A lysine projected from a strand of the bacterial chemotaxis protein CheX, in a site that also held nonpolar side chains and several glutamates. This surface was the target for a nanobody. All structures and changes in binding described here came from computation, not experiment.

Target sequence: MNQELVIDKTIVSEFINAVKKVLNITAGEDVKDQVSYLEKSAEIPGEISATIDIEGDLRGKVAVSFARDYARTITSKIIGCDESELSEEDVEEGMGEIVNQVTGKVRTDLWNYGYRFNISIPEIINAPISQIQTYEIIPVHIIVFKANKSMFAVQINVQEKNIL

Starting nanobody: QVQLQESGGGLVQAGGSLRLSCAASGSIPDRFLWTWYRQAPGKQREWVATMFADGDTFYASSVEGRFTLSRDNAKNTVYLQMNSLKPEDTAVYYCNLITYDGSYWGQGTQVTVSS

The predicted pose of the binder on its target:
Amino acid sequence: MNQELVIDKTIVSEFINAVKKVLNITAGEDVKDQVSYLEKSAEIPGEISATIDIEGDLRGKVAVSFARDYARTITSKIIGCDESELSEEDVEEGMGEIVNQVTGKVRTDLWNYGYRFNISIPEIINAPISQIQTYEIIPVHIIVFKANKSMFAVQINVQEKNIL
Amino acid sequence: QVQLQESGGGLVQAGGSLRLSCAASGSIPDRFLWTWYRQAPGKQREWVATMFADGDTFYASSVEGRFTLSRDNAKNTVYLQMNSLKPEDTAVYYCNLITYDGSYWGQGTQVTVSS
Repeated sequence: MNQELVIDKTIVSEFINAVKKVLNITAGEDVKDQVSYLEKSAEIPGEISATIDIEGDLRGKVAVSFARDYARTITSKIIGCDESELSEEDVEEGMGEIVNQVTGKVRTDLWNYGYRFNISIPEIINAPISQIQTYEIIPVHIIVFKANKSMFAVQINVQEKNIL
Repeated sequence: QVQLQESGGGLVQAGGSLRLSCAASGSIPDRFLWTWYRQAPGKQREWVATMFADGDTFYASSVEGRFTLSRDNAKNTVYLQMNSLKPEDTAVYYCNLITYDGSYWGQGTQVTVSS
């Protein structure tokens, strides 16, 4: 029987760094990580979530969850328009772009540590991070970030393949 | 190893005020989230407000401007000052502390706002 395996702290750090960098570059947002912990379910607030699957030397699911007002703010900055001009579909696309760029940057940065993996197309769920289906035997890391007027969470339900 | 105890709930008329307290036992790490949630009968649990370790506070839109978080570091206690209370604020209020080693919950305290 396989034990639950906690991913290396280096991998968690790369996700933290990717979130900070992506939000800074795409939306001019400076965010700060606050706490990282293992949890089976998170009760961190959020109204819209984006998920992405990864497969390879790392496997599992990554999710980002925002308050809807923050998602609209971020999307408006990515697109370069007023928030009043955004459709709900625009916000969903902005959410997908964020999780895609975060996971893509992690993929690029972990290349230097020998990790190789593929990234799926993002999926959008109009629900908080606690509603996101996880792989039962893979530990769930939650990272909480603080932005200027919002807080948000990133969920890392990922394991290193072939550890056994 | 952290235990939380809420207090300060009760019955109050609309427009009134209450102050909830959440006292933590043991040592609190340098990084944490200290959060109030509430749950009305038949409803899902709802986020109310969060305090970060640096003292920054964030509020749900339904309570912003009426509720204020504060902390007494000497007593390891966070307070939720609830002003201009409305009947829709009626709920059991739960205190939650998240640290690097997990999530801790209090038992809840009932707040009832009569019209």

Numbering ran sequentially along each chain, not by an antibody scheme. Every swap was in the nanobody, and target residues are marked as CheX. Each mutant was built from, and compared with, the running best, initially the starting nanobody.

## Mutant 1

With histidine in place of Asp54 (CDR2) and leucine in place of Ile98 (CDR3), predicted affinity fell sharply, and no reliable pose emerged. Asp54 had formed a salt bridge with CheX Lys146, while Ile98 had rested against CheX Val35 and Tyr37. Losing the negative charge was a plausible cause.

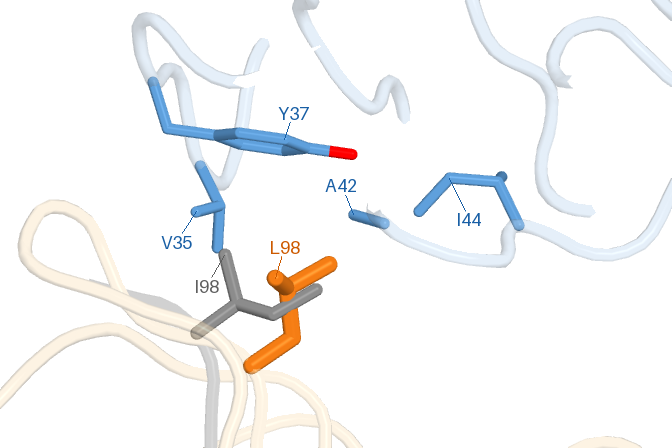
Leucine in place of Ile98 near CheX Val35 and Tyr37, with the old side chain gray, the new one orange and target residues blue. In every panel, a dashed line is a polar contact in that particular model; some don't hold up in repeat predictions, and the text doesn't count them.

## Mutant 2

Isoleucine in place of Leu33 (CDR1) and tyrosine in place of Phe52 (CDR2) were predicted to weaken binding greatly. Ile33 kept leucine's contacts with CheX Val35 and Val144 and added others. Tyr52 hydrogen-bonded to the CheX Ser150 backbone but left CheX Met151, and framework Tyr37 stopped packing against CheX Glu43. These shifts hardly explained so large a loss.

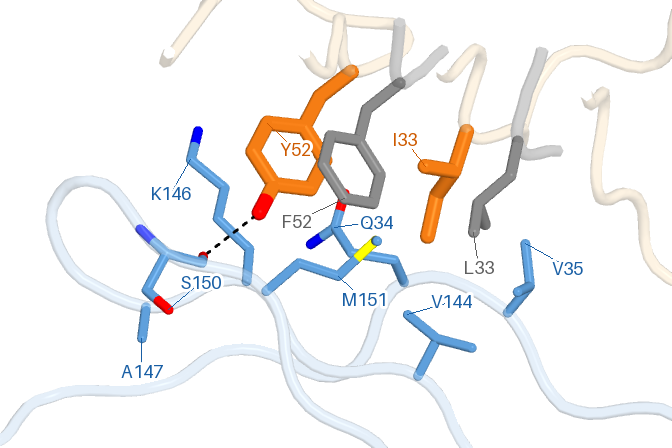
Isoleucine in place of Leu33 and tyrosine in place of Phe52, near CheX Val35, Ser150 and Met151.

## Mutant 3

The mutant with leucine in place of Phe52 and proline in place of Ala53 was predicted to bind better and became the running best. Leu52 retained CheX Gln34 and Lys146, though not Met151. Pro53 met CheX Val35, where alanine had made no steady contact, and may also have stiffened CDR2. Framework Tyr37 gained a hydrogen bond to the CheX Ile44 backbone, although salt bridges from Arg31 and Arg45 disappeared.

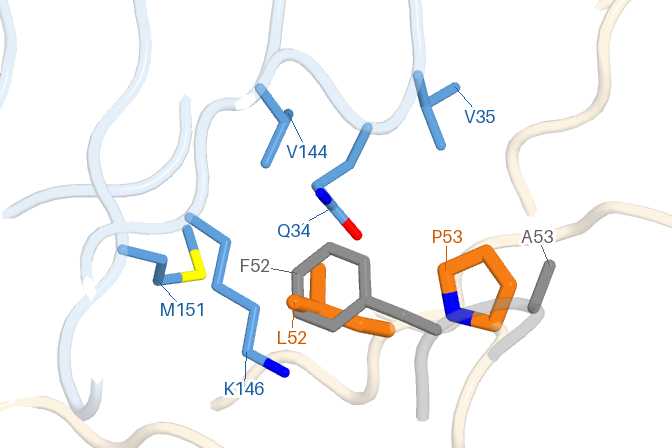
Leucine in place of Phe52 and proline in place of Ala53, near CheX Gln34, Val35 and Lys146.

## Mutant 4

Computed binding went down steeply with tyrosine in place of Leu33, methionine in place of both Leu52 and Phe58, and isoleucine in place of Pro53. Ile53 only grazed CheX Val35, Met52 lost CheX Gln34, and Met58 lost CheX Lys149. Tyr33 and Met52 both reached CheX Met151, apparently without compensating for a looser CDR2 fit.

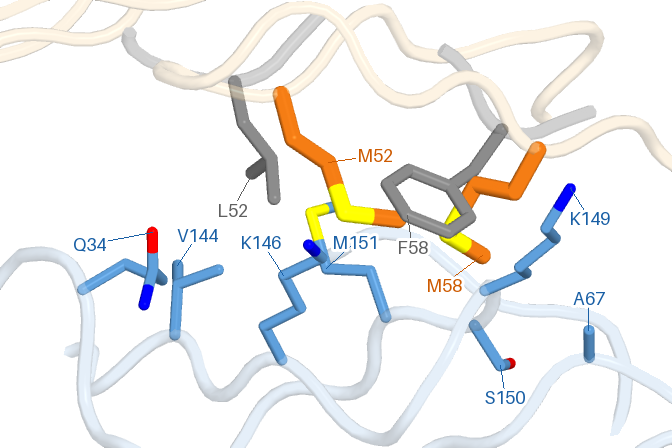
Methionine in place of Leu52 and Phe58, near CheX Gln34, Lys149 and Met151.

## Mutant 5

Methionine in place of Leu33 and glycine in place of Asp101 (CDR3) raised predicted affinity, and both were carried forward. The longer, flexible Met33 kept CheX Val35 and Val144 and extended to CheX Tyr37, probably covering that nonpolar patch more fully. Neither residue at position 101 made steady contact. Framework Arg45 regained its salt bridge with CheX Glu43.

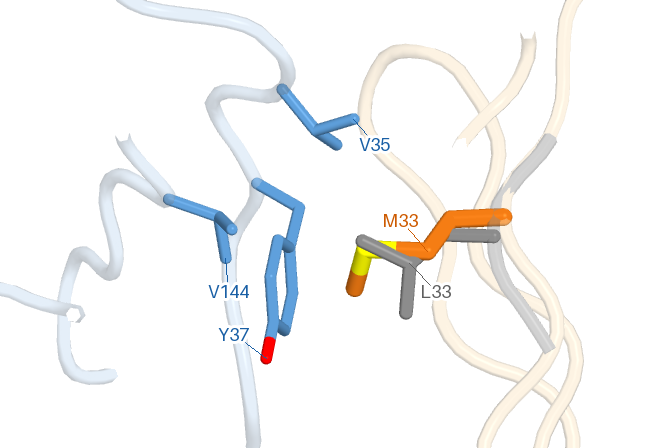
Methionine in place of Leu33, beside CheX Val35, Tyr37 and Val144.

## Mutant 6

Arginine in place of Thr50 and Asn96, with asparagine in place of Asp54 and Asp56, was predicted to weaken binding severely, leaving the pose uncertain. Both aspartates had paired with CheX Lys146, and neutral amides could not replace those salt bridges. Arginine was also probably a poor match for CheX Met151, which the small Thr50 had touched.

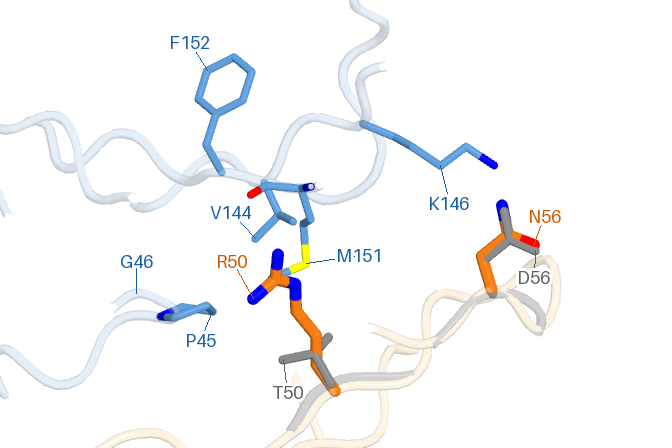
Arginine in place of Thr50 and asparagine in place of Asp56, laid onto the earlier pose near CheX Lys146 and Met151.

## Mutant 7

With histidine in place of Arg31 (CDR1) and arginine in place of Asp54, the nanobody was predicted to bind far worse, in a different pose. His31 lacked arginine's hydrogen bond to the CheX Gln34 backbone, and Arg54 lay against CheX Tyr37. Repulsion from CheX Lys146 may have disfavored the original arrangement.

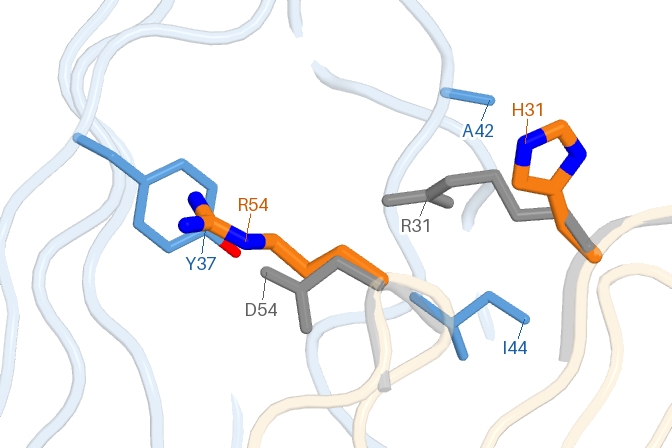
Histidine in place of Arg31 and arginine in place of Asp54, with the old binder laid onto the new pose near CheX Tyr37 and Ile44.

## Mutant 8

CDR3 received arginine in place of Asn96, leucine in place of Ile98, tyrosine in place of Gly101 and methionine in place of Ser103, and predicted affinity fell a long way. Arg96 gained a salt bridge with CheX Glu39, but hydrogen bonds to that glutamate from Ser103 and framework Trp105 vanished. Met103 offered only packing, suggesting that the glutamate was better served by the original donors.

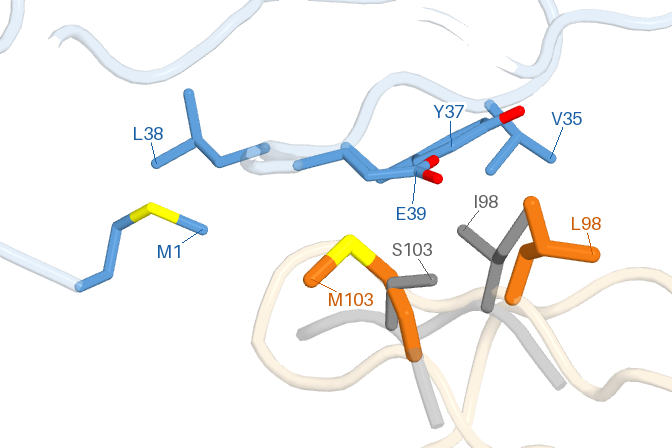
Methionine in place of Ser103 and leucine in place of Ile98, near CheX Tyr37, Leu38 and Glu39.

## Mutant 9

Alanine in place of Thr50 and asparagine in place of Leu52 sent computed binding far down. Ala50 still touched CheX Met151, but Asn52 traded packing against CheX Gln34 and Lys146 for a hydrogen bond to Gln34. Framework Tyr37 also lost its bond to CheX Ile44. A polar group seemed a poor substitute for leucine's nonpolar surface.

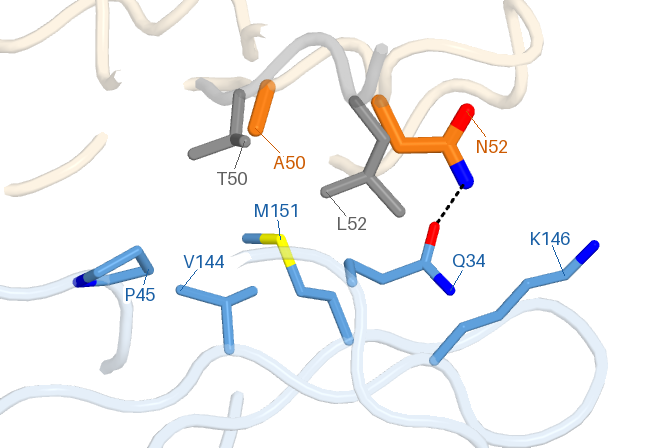
Asparagine in place of Leu52 and alanine in place of Thr50, near CheX Gln34, Lys146 and Met151.

## Mutant 10

Threonine in place of Tyr59 (CDR2) and asparagine in place of Ser103 brought a large fall in predicted affinity. Tyr59 had only brushed CheX Ala67, and Asn103 preserved the hydrogen bond to CheX Glu39, so local contacts explained little. Farther off, Arg45 lost its salt bridge and Leu52 left CheX Gln34.

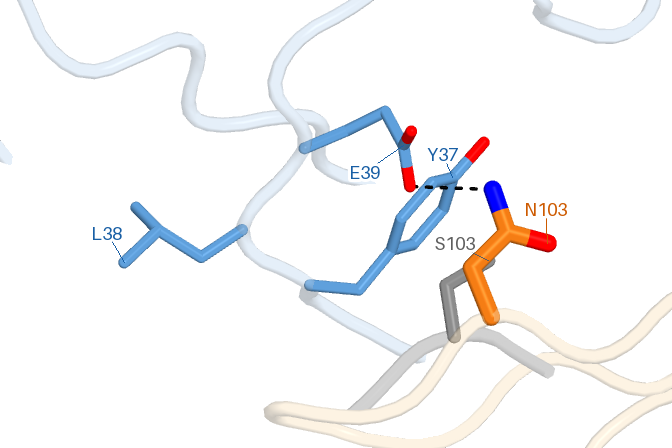
Asparagine in place of Ser103, beside CheX Glu39.

## Mutant 11

Serine in place of Pro29, leucine in place of Asp56, and valine in place of Ile98 and Gly102 were predicted to strengthen binding, giving a new running best. Leu56 lay against CheX Lys146, so the Asp56 salt bridge was dispensable here. Val98 kept CheX Tyr37, Val102 skimmed the surface and Ser29 made no steady contact. Gly101 and Ser103 gained backbone hydrogen bonds with CheX Leu38, suggesting that CDR3 had settled along that strand.

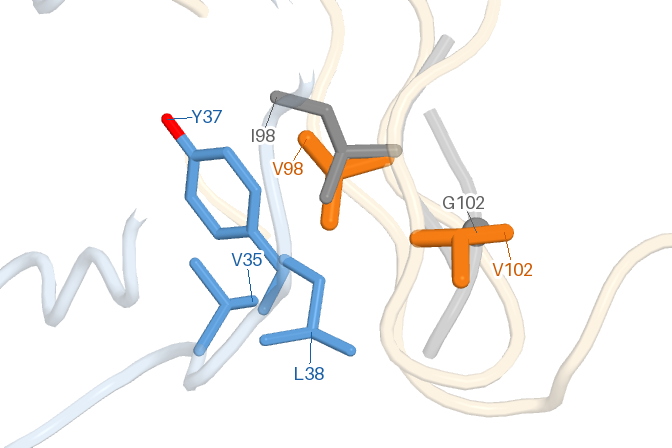
Valine in place of Ile98 and Gly102, near CheX Tyr37 and Leu38.

## Mutant 12

Predicted affinity dropped heavily with valine in place of Pro53, glycine in place of Asp54, tyrosine in place of Phe58 and aspartate in place of Ser103. The nanobody moved to another surface, with Tyr58 against CheX Ile79 and Asp90. The Asp54 salt bridge was gone, and Asp103 would probably have repelled CheX Glu39 in the old pose.

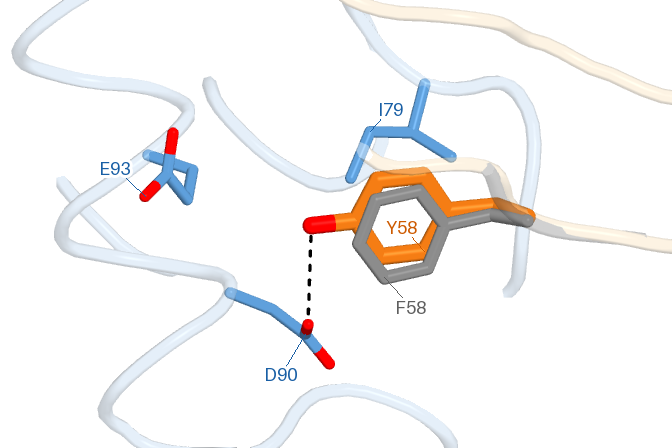
Tyrosine in place of Phe58, with the old binder laid onto the new pose near CheX Ile79 and Asp90.

## Mutant 13

A mutant carrying proline in place of Arg31 and tyrosine in place of Met33 was predicted to bind worse. Pro31 could not donate a hydrogen bond to CheX Gln34. Tyr33 touched the same residues as methionine, but Ser103 lost its backbone bond with CheX Leu38, perhaps because the bulkier ring shifted the fit.

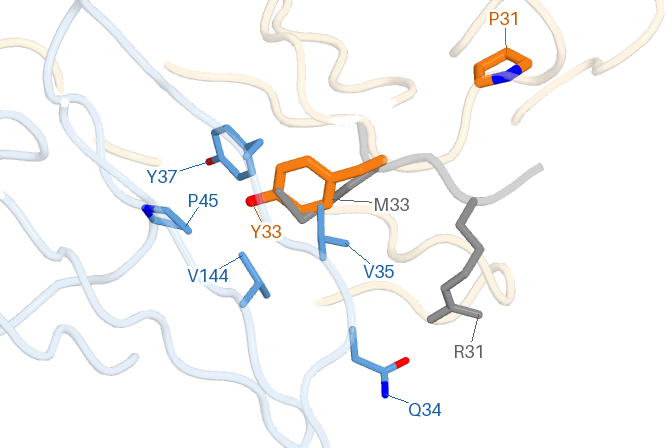
Proline in place of Arg31 and tyrosine in place of Met33, near CheX Gln34, Val35 and Tyr37.

## Mutant 14

Computed binding went down with proline in place of Leu52 and asparagine in place of Asp54. Pro52 lost leucine's contacts with CheX Gln34, Lys146 and Met151. Asn54 stayed beside the lysine and hydrogen-bonded to CheX Gln34, but formed no salt bridge. Either loss could have been responsible.

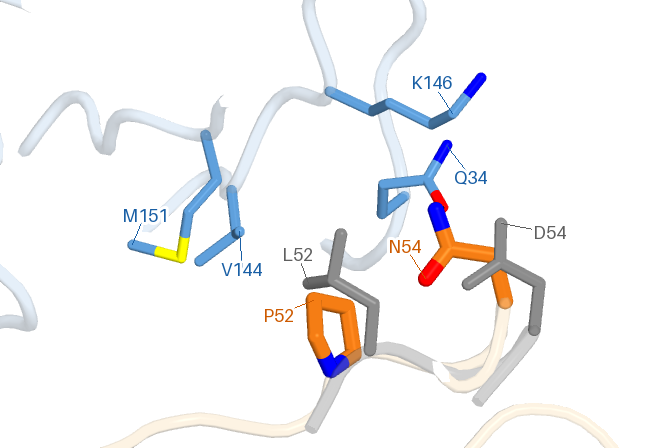
Proline in place of Leu52 and asparagine in place of Asp54, near CheX Gln34, Lys146 and Met151.

## Mutant 15

Serine in place of Asp54 and leucine in place of Phe58 were predicted to weaken binding markedly, and the pose changed. Ser54 made no steady contact, while Leu58 met CheX Val144 and Met151 instead of Ser150 and Met151. The salt bridge and aromatic ring may together have positioned CDR2.

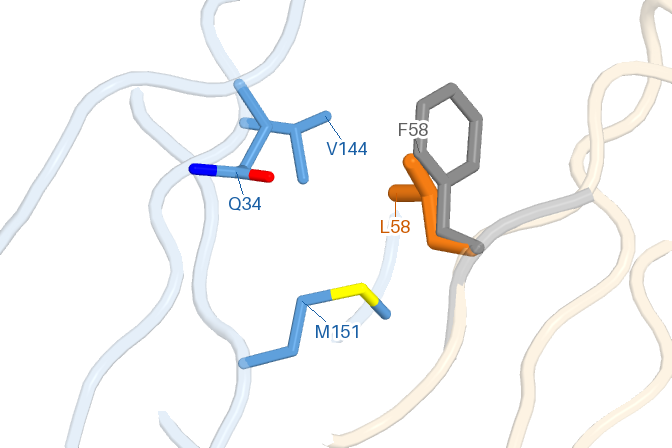
Leucine in place of Phe58, with the old binder laid onto the new pose near CheX Val144 and Met151.

## Mutant 16

With lysine in place of Asp54 and Phe58, proline in place of Gly101 and glycine in place of Ser103, predicted affinity plunged and no dependable pose remained. The new lysines would have approached CheX Lys146 and Lys149, probably unfavorably. Proline lacked a backbone hydrogen to donate, and glycine had no hydroxyl for CheX Glu39.

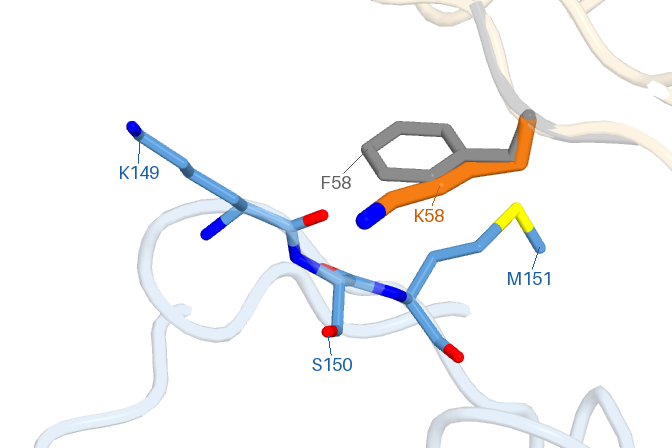
Lysine in place of Phe58, laid onto the earlier pose near CheX Lys149, Ser150 and Met151.

## Mutant 17

Isoleucine in place of Arg31 and aspartate in place of Tyr100 left predicted affinity about the same, and neither was kept. Ile31 gave up the hydrogen bond to CheX Gln34, suggesting that it mattered little. Position 100 made no steady contact with either side chain.

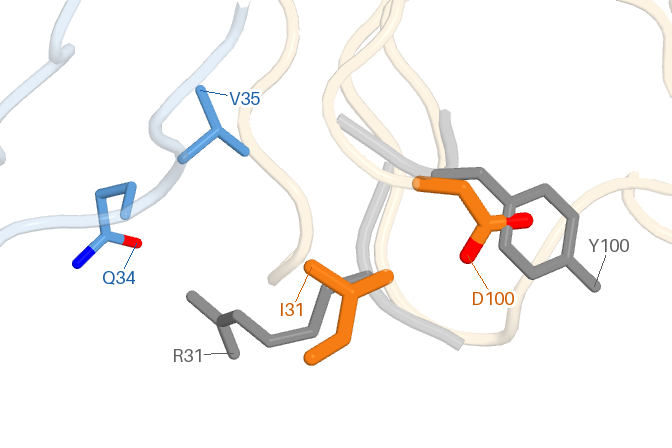
Isoleucine in place of Arg31 and aspartate in place of Tyr100, with CheX Gln34 and Val35.

## What the predictions favored

Mutant 11 was the overall best, with a confidently modelled interface and far higher predicted affinity than the start. It carried Ser29, Met33, Leu52, Pro53, Leu56, Val98, Gly101 and Val102.

Final nanobody: QVQLQESGGGLVQAGGSLRLSCAASGSISDRFMWTWYRQAPGKQREWVATMLPDGLTFYASSVEGRFTLSRDNAKNTVYLQMNSLKPEDTAVYYCNLVTYGVSYWGQGTQVTVSS

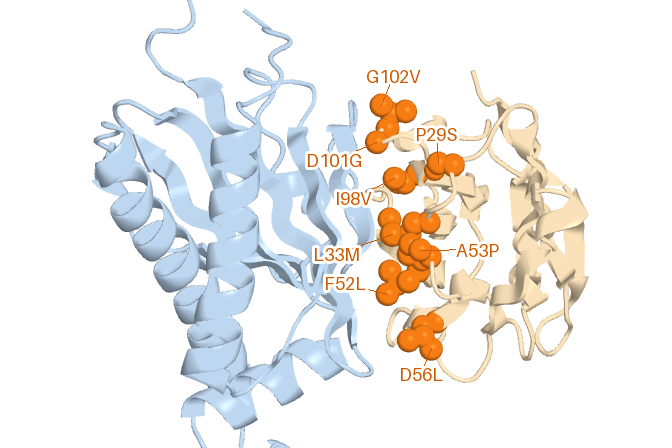
The final complex, with CheX pale blue, the nanobody pale orange and side chains differing from the start as orange spheres.

Swaps always came in groups, so individual preferences remained inferences. The predictions favored Asp54 opposite CheX Lys146, flanked by nonpolar Leu52 and Leu56, with Phe58 against CheX Met151. They favored aliphatic side chains around CheX Val35, Tyr37 and Val144, supplied by Met33, Pro53 and Val98. In CDR3, they favored backbone pairing with CheX Leu38 through Gly101 and Ser103, whose hydroxyl also bonded to CheX Glu39. Framework Tyr37, Trp47 and Trp105 covered the stretch from CheX Glu39 to Glu47.

Every mutant that replaced Asp54, Phe58 or Ser103 was predicted to bind worse. The predictions also argued against positive charge near the CheX lysines, tyrosine at position 33, and a polar residue or proline at position 52.